# Substitutions in a nanobody designed against YabP

The target was the sporulation protein YabP from Shimazuella.

Target sequence: MVQDSNKHHELILTNRNELEVSGVTGIESFDSEEFLLSTEYGYLGIRGQELHLKNLDLEQGIVSIRGQFLDISYLDVNHPRSDKTKSVLGRLFR

Starting nanobody, numbered sequentially along the chain: QVQLQESGGGLVQAGGSLRLSCAASGRGVSSLVFGWFRQAPGKEREFVAAISRDGAGTNYADSVKGRFTISRDNAKNTVYLQMNSLKPEDTAVYYCAAGRNLLAMGSGGYWGQGTQVTVSS

Every structure and every effect on binding described here came from computational prediction, not from a laboratory experiment.

## Trial 1: asparagine 59 to arginine, leucine 102 to glutamine

The binder's Asn59, in CDR2, lay against YabP's Phe30, His52 and Leu53 and hydrogen-bonded to the target backbone at Leu51 and Leu53. Leu102, in CDR3, touched target Ile27, Phe30 and Leu56, pairing backbones with Ile27.

The prediction for these substitutions was a severe impairment. No reliable bound structure emerged, perhaps because arginine overshot a short polar contact or glutamine suited a hydrophobic patch poorly. The starting nanobody remained the parent sequence, the best so far and the basis for the next trial.

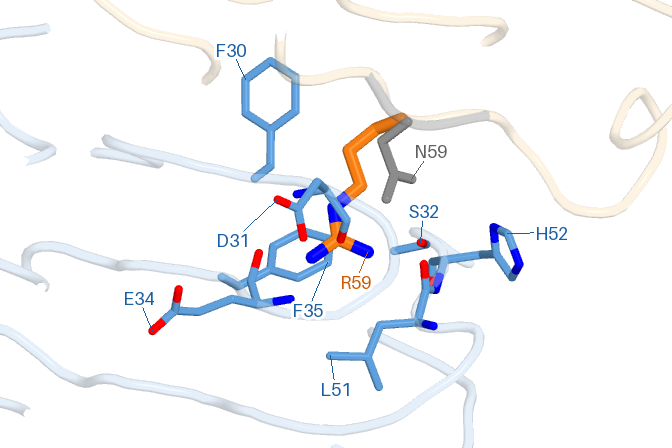
Asparagine 59 to arginine is overlaid on the earlier pose, with the old side chain gray, the new one orange, and target residues including Phe30, Leu51 and His52 blue. Here and below, any dashes link polar atoms that lie close in one sampled model; the text follows the consensus of the predictions, so the two can differ.

## Trial 2: asparagine 59 to aspartate, asparagine 101 to arginine

Asn59, with its bonds to the target backbone, changed alongside CDR3's Asn101, which rested on target Gly26, Ile27 and Glu28 and hydrogen-bonded to Glu28.

With this pair, the binder was predicted to bind far less avidly, and it could not be placed with confidence. Aspartate lacks asparagine's side-chain donor and arginine is much longer, so either could have been responsible.

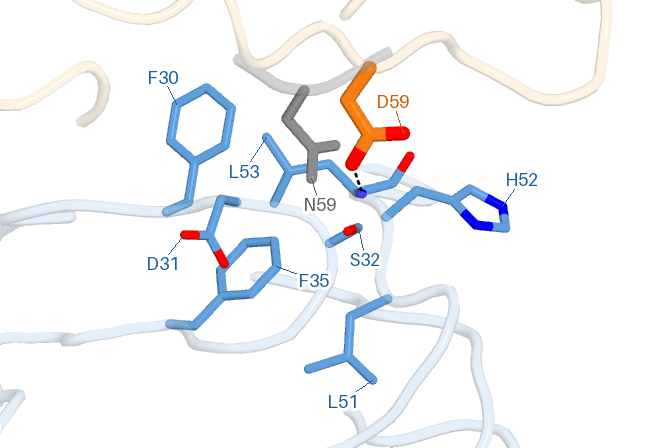
Asparagine 59 to aspartate appears beside target Phe30, Leu51, His52 and Leu53.

## Trial 3: aspartate 54 to asparagine, methionine 105 to leucine

Neither Asp54 in CDR2 nor Met105 in CDR3 had a consistent partner on the target.

In the model, the substitutions disfavored complex formation and left the binding arrangement uncertain. The contacts offered no explanation.

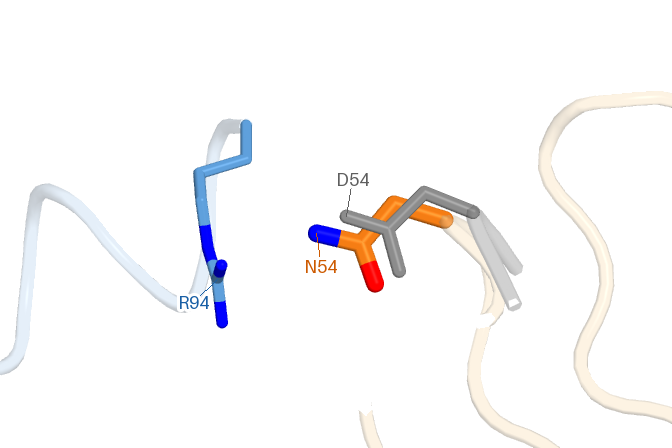
Aspartate 54 to asparagine is shown with target Arg94.

## Trial 4: isoleucine 51 to phenylalanine, leucine 103 to asparagine

CDR2's Ile51 only grazed target Phe30, whereas CDR3's Leu103 nestled among target Val24, Thr25, Gly26, Leu58 and Gly61.

The computed result was a large impairment, without a dependable complex. A polar amide may have been costly in that largely nonpolar site, although the added bulk at position 51 could also have mattered.

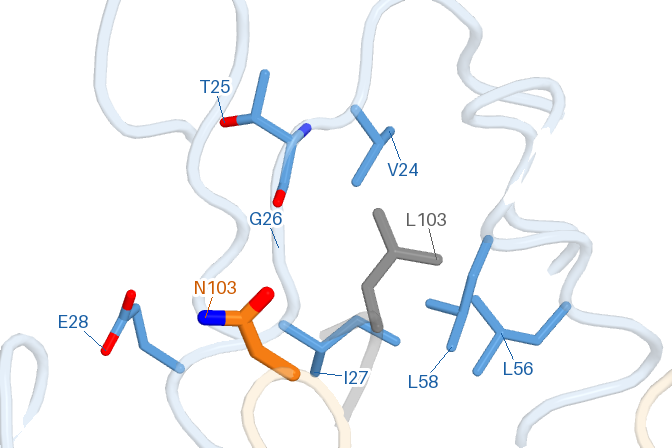
Leucine 103 to asparagine sits among target Val24, Thr25, Gly26 and Leu58.

## Trial 5: threonine 58 to histidine

The binder's Thr58, in CDR2, brushed target Phe30, Asp31 and Ser32.

With histidine, the binder was expected to bind much as before. The ring only skimmed target Phe30 and Asp31, suggesting a peripheral position, and it was not kept.

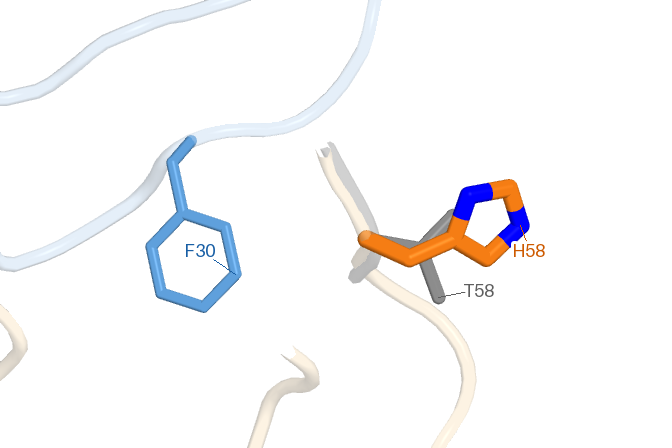
Threonine 58 to histidine is drawn with target Phe30.

## Trial 6: asparagine 59 to serine, glycine 106 to methionine

This trial shortened Asn59, which bonded to the target backbone, and added a side chain at CDR3's Gly106, which lightly touched target Leu58.

The pair was predicted to disfavor complex formation, and no clear binding mode appeared. Serine may have fallen short of the backbone, or methionine may have crowded CDR3.

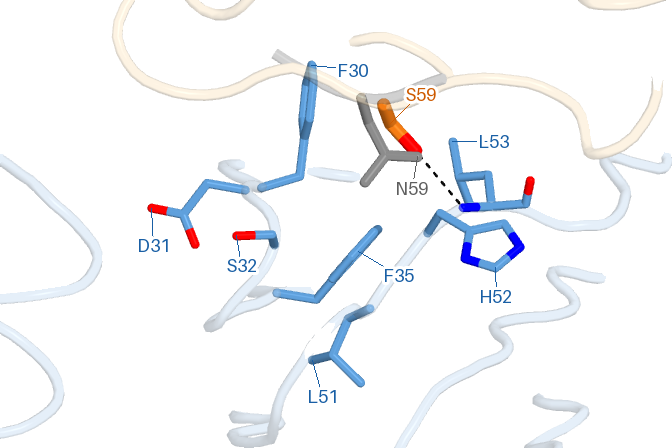
Asparagine 59 to serine is seen against target Phe30, Leu51, His52 and Leu53.

## Trial 7: arginine 53 to glycine

Arg53, in CDR2, made glancing contact with target Glu28 and Arg94.

The prediction was a probable wash, and the parent sequence stayed. Glycine had no lasting contact, while the binder's Leu102 lost its backbone bond to target Ile27 and its contact with Phe30. Those interactions were apparently dispensable here.

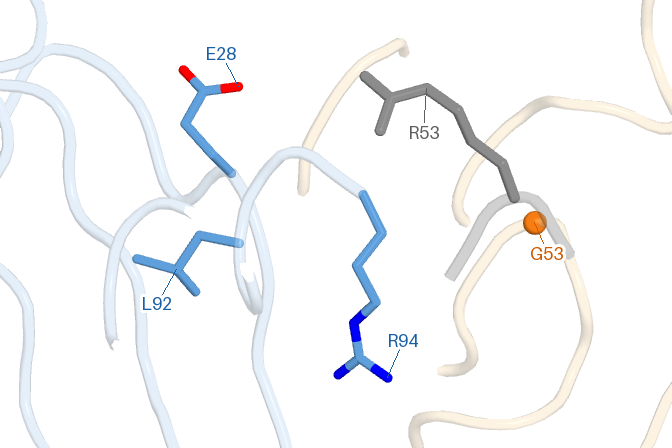
Arginine 53 to glycine is shown with target Glu28, Leu92 and Arg94.

## Trial 8: isoleucine 51 to valine, glycine 106 to arginine

Both binder residues sat at the margins, Ile51 by target Phe30 and Gly106 by target Leu58.

With these substitutions, the modelled binder bound far less avidly and had no well-defined position. CDR3 may have needed glycine's small size or flexibility, but valine's share could not be separated out.

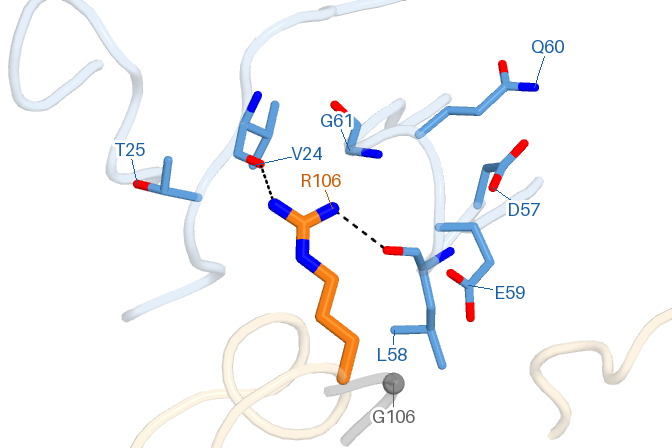
Glycine 106 to arginine appears with target Asp57, Leu58, Glu59 and Gln60.

## Trial 9: asparagine 101 to serine

The binder's Asn101, lying along target Gly26 to Glu28 and hydrogen-bonding to Glu28, now changed alone.

Serine strongly disfavored complex formation in the prediction, which gave no trustworthy structure. Polarity alone seemed insufficient, and the amide's reach and shape probably mattered.

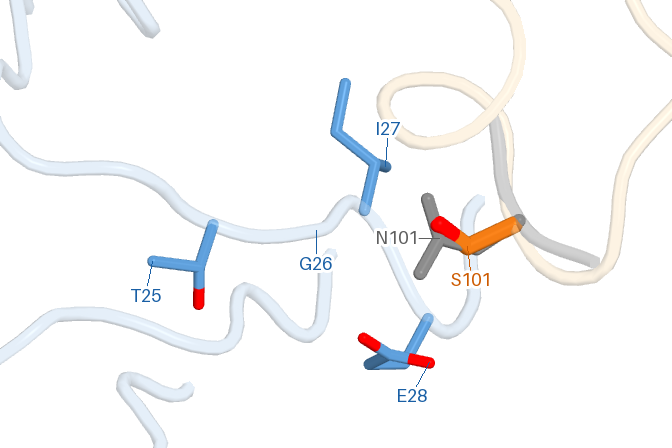
Asparagine 101 to serine is drawn beside target Gly26, Ile27 and Glu28.

## Trial 10: glycine 57 to alanine, leucine 103 to methionine

CDR2's Gly57 scarcely reached target Phe30 and Asp31. The binder's Leu103 lay between the target's Val24 to Gly26 stretch and its Leu58 and Gly61.

The computed result was an improvement, and this variant became the parent sequence. Ala57 settled against target Phe30 and Asp31, while Met103 kept leucine's partners and added target Ile27 and Leu56. Fuller nonpolar packing plausibly outweighed the loss of Asn59's bond to target Leu51 and Leu102's contact with target Phe30, though this trial alone could credit neither substitution.

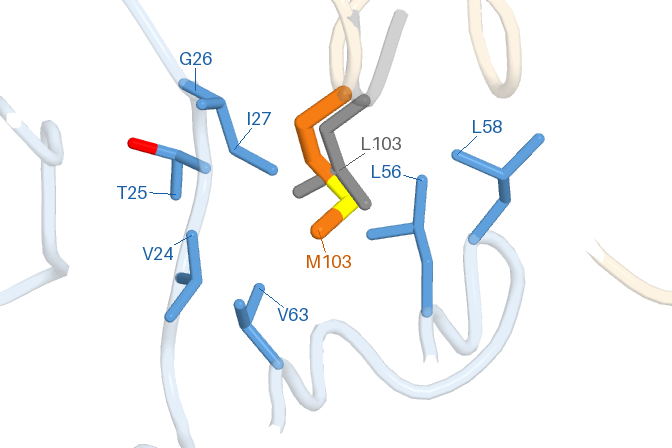
Leucine 103 to methionine is shown among target Val24, Ile27, Leu56 and Leu58.

## Trial 11: asparagine 59 to histidine

In the new parent sequence, Asn59 hydrogen-bonded to the target backbone at Phe30 and Leu53 and also touched His52.

With histidine, the binder was predicted to bind much less avidly, and its placement became unreliable. The larger, rigid ring probably could not reproduce those close bonds.

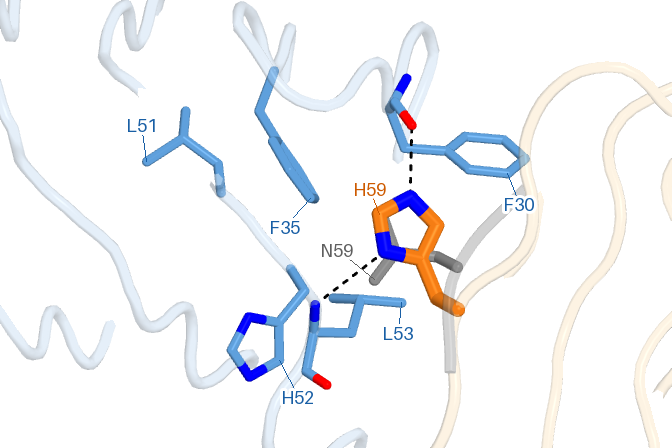
Asparagine 59 to histidine appears with target Phe30, His52 and Leu53.

## Trial 12: serine 52 to asparagine, methionine 103 to isoleucine

CDR2's Ser52 leaned on target Phe30, and the binder's Met103 reached from target Val24 across to Leu58 and Gly61.

The model indicated a major impairment. Asn52 still met Phe30, and the binder's Leu102 regained it, but Ile103 lost Leu58 and Gly61. The binder's Asn59 and Asn101 also lost bonds to the target backbone at Phe30 and Ile27, respectively. Short, branched isoleucine may have filled its site poorly, though Asn52 could have contributed.

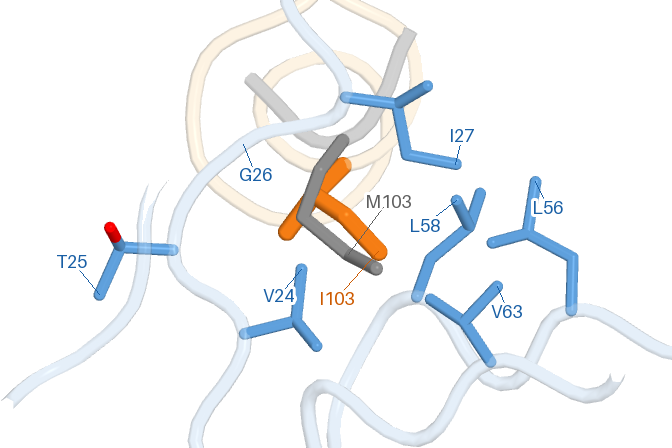
Methionine 103 to isoleucine is drawn with target Val24, Ile27, Leu56 and Leu58.

## Trial 13: methionine 103 to leucine

This substitution restored leucine while retaining the binder's Ala57. Met103 had touched target Val24 through Ile27, plus Leu56, Leu58 and Gly61.

With leucine back, the binder was expected to bind less avidly. Leucine touched the same residues, so the contacts did not explain the difference. The comparison did isolate a predicted benefit of methionine, whose flexible chain perhaps fitted more closely.

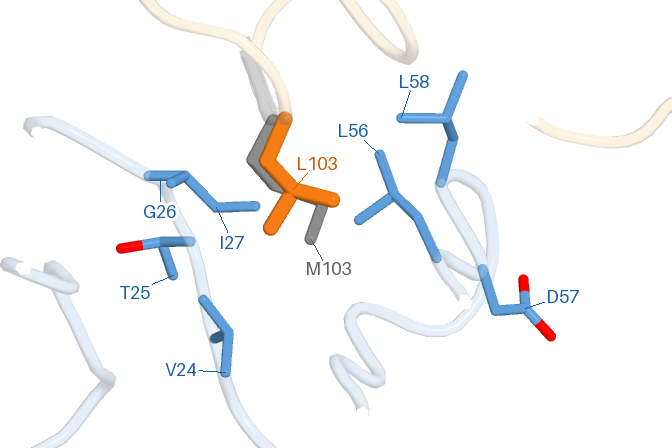
Methionine 103 to leucine is seen among target Val24, Ile27, Leu56 and Leu58.

## Trial 14: asparagine 59 to threonine

The binder's Asn59 still bridged the target backbone at Phe30 and Leu53, next to His52.

Threonine was predicted to favor complex formation, and it joined Ala57 and Met103 in the parent sequence. It kept the bond to Leu53 and the packing against Phe30 and Leu53, while giving up His52 and the bond to Phe30. A compact side chain offering both a hydroxyl and a methyl group may have suited this exposed backbone flanked by hydrophobic residues.

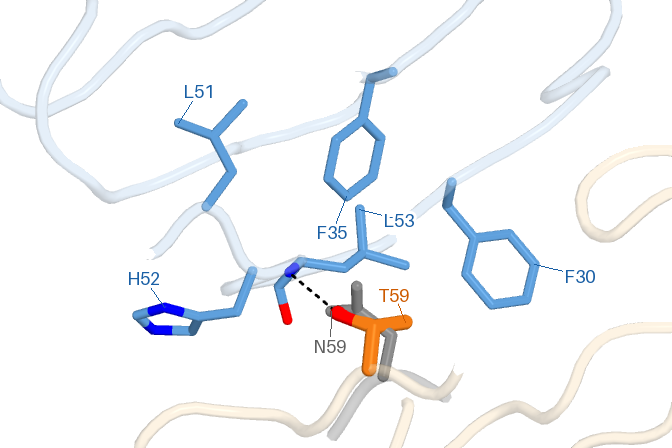
Asparagine 59 to threonine is shown beside target Phe30, His52 and Leu53.

## Trial 15: glycine 106 to tryptophan

CDR3's Gly106, just within reach of target Leu58, received the largest side chain available.

The prediction was a heavy impairment. The binder adopted a different pose, with Trp106 against target Leu36, Tyr43, Leu75 and Val77. The indole probably did not fit the earlier arrangement, and its new contacts did not compensate.

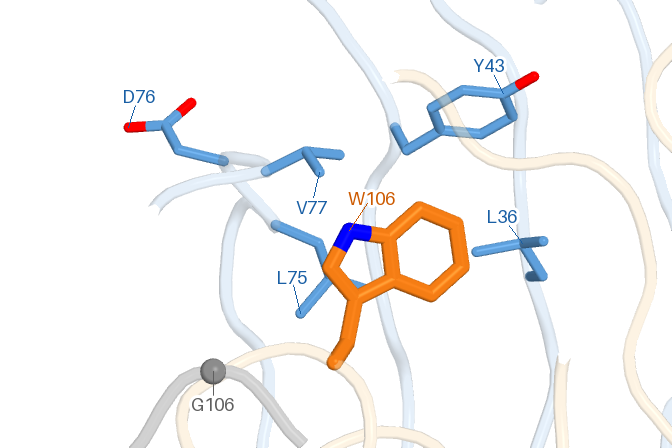
Glycine 106 to tryptophan appears with target Leu36, Tyr43, Leu75 and Val77, with the old binder overlaid on the new pose.

## Trial 16: threonine 59 to leucine

The binder's Thr59 rested on target Phe30 and Leu53 and bonded to the latter's backbone.

With leucine, the modelled binder bound far less avidly. Leu59 additionally touched target Phe35 and His52, and the binder's Tyr60 and Asp62 formed backbone bonds with target Leu53. However, the side-chain bond from position 59 vanished, and the binder's Asn101 lost target Gly26 and its bond to Ile27. Extra hydrophobic contact apparently could not replace a compact polar anchor.

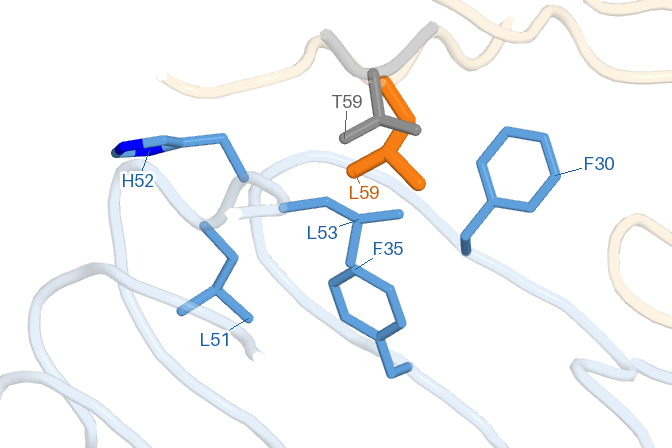
Threonine 59 to leucine is drawn with target Phe30, Phe35, His52 and Leu53.

## Trial 17: alanine 50 to glycine, asparagine 101 to tyrosine

CDR2's Ala50 touched target Phe30, while the binder's Asn101 hydrogen-bonded to target Glu28 and the Ile27 backbone.

The pair was computed to disfavor complex formation strongly, leaving no credible bound structure. Tyrosine probably could not mimic the amide, and removing alanine's methyl may have loosened the packing around Phe30.

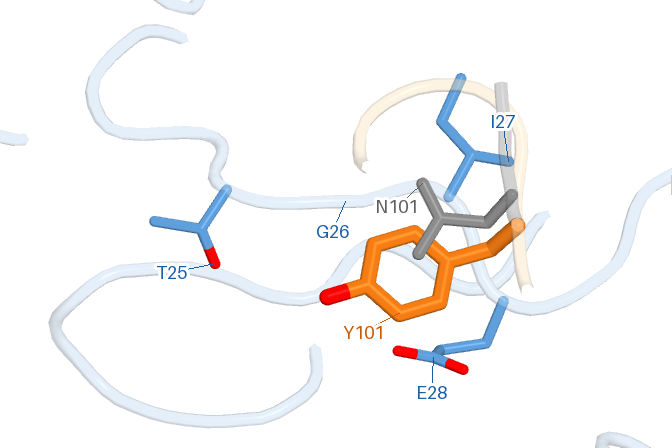
Asparagine 101 to tyrosine is shown along target Thr25 to Glu28.

## Trial 18: isoleucine 51 to tryptophan

Ile51, in CDR2, had only marginal contact with target Phe30.

The predicted outcome was a large impairment. Trp51 likewise hardly reached Phe30, but the binder's Val33, Ala50 and Ala57 all lost that ring, even as Ser52 gained it. The binder's Arg53 formed a salt bridge with target Glu28, while its Glu44 approached the like-charged target Glu59. Tryptophan's bulk probably distorted the surface that cradled Phe30.

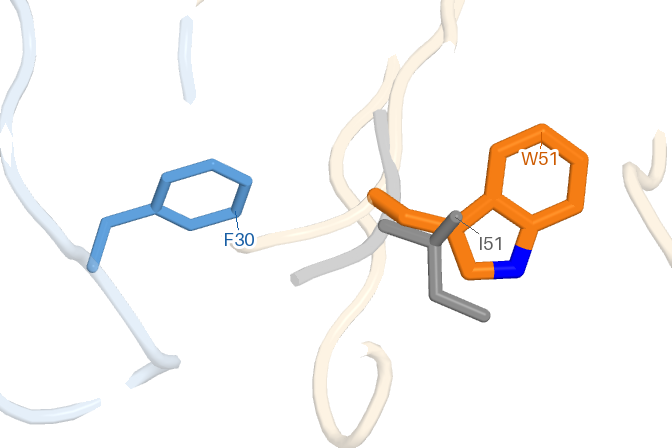
Isoleucine 51 to tryptophan appears with target Phe30.

## The resulting design and what YabP favored

The best design came from trial 14, carrying glycine 57 to alanine, asparagine 59 to threonine and leucine 103 to methionine. It was predicted to bind far better than the starting nanobody, with moderate confidence in the interface.

Final sequence: QVQLQESGGGLVQAGGSLRLSCAASGRGVSSLVFGWFRQAPGKEREFVAAISRDGAATTYADSVKGRFTISRDNAKNTVYLQMNSLKPEDTAVYYCAAGRNLMAMGSGGYWGQGTQVTVSS

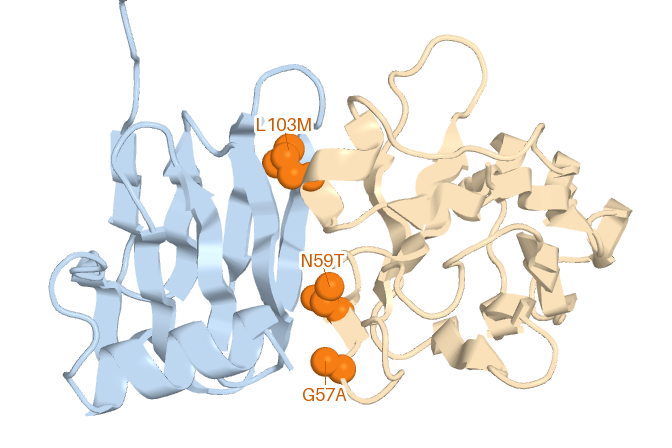
The whole complex is shown with the target pale blue, the binder pale orange and the substituted side chains as orange spheres.

The predictions favored a binder that surrounded target Phe30 with compact side chains, here Val33, Ala50, Ala57 and Thr59, although Ala57 was never tested alone. Position 59 did best with threonine, which could both pack and hydrogen-bond to the backbone of target Leu53. Histidine and leucine fared far worse there.

In CDR3, the predictions favored asparagine at 101 for bonding to target Ile27 and Glu28, and flexible, nonpolar methionine at 103 between target Val24 and Leu58. The binder's Leu102 and framework residues Phe37, Phe47 and Trp111 together covered target Leu53, Leu56 and Leu58, while its Asp62 formed a salt bridge with target Arg66. None of those supporting positions was varied in isolation.

The changes to avoid, by these predictions, were bulk at binder positions 51, 59 and 106, loss of the amide at 101, and probably polar replacements at 102 and 103. Even positions that hardly touched YabP seemed to need side chains small enough to leave the main contacts undisturbed.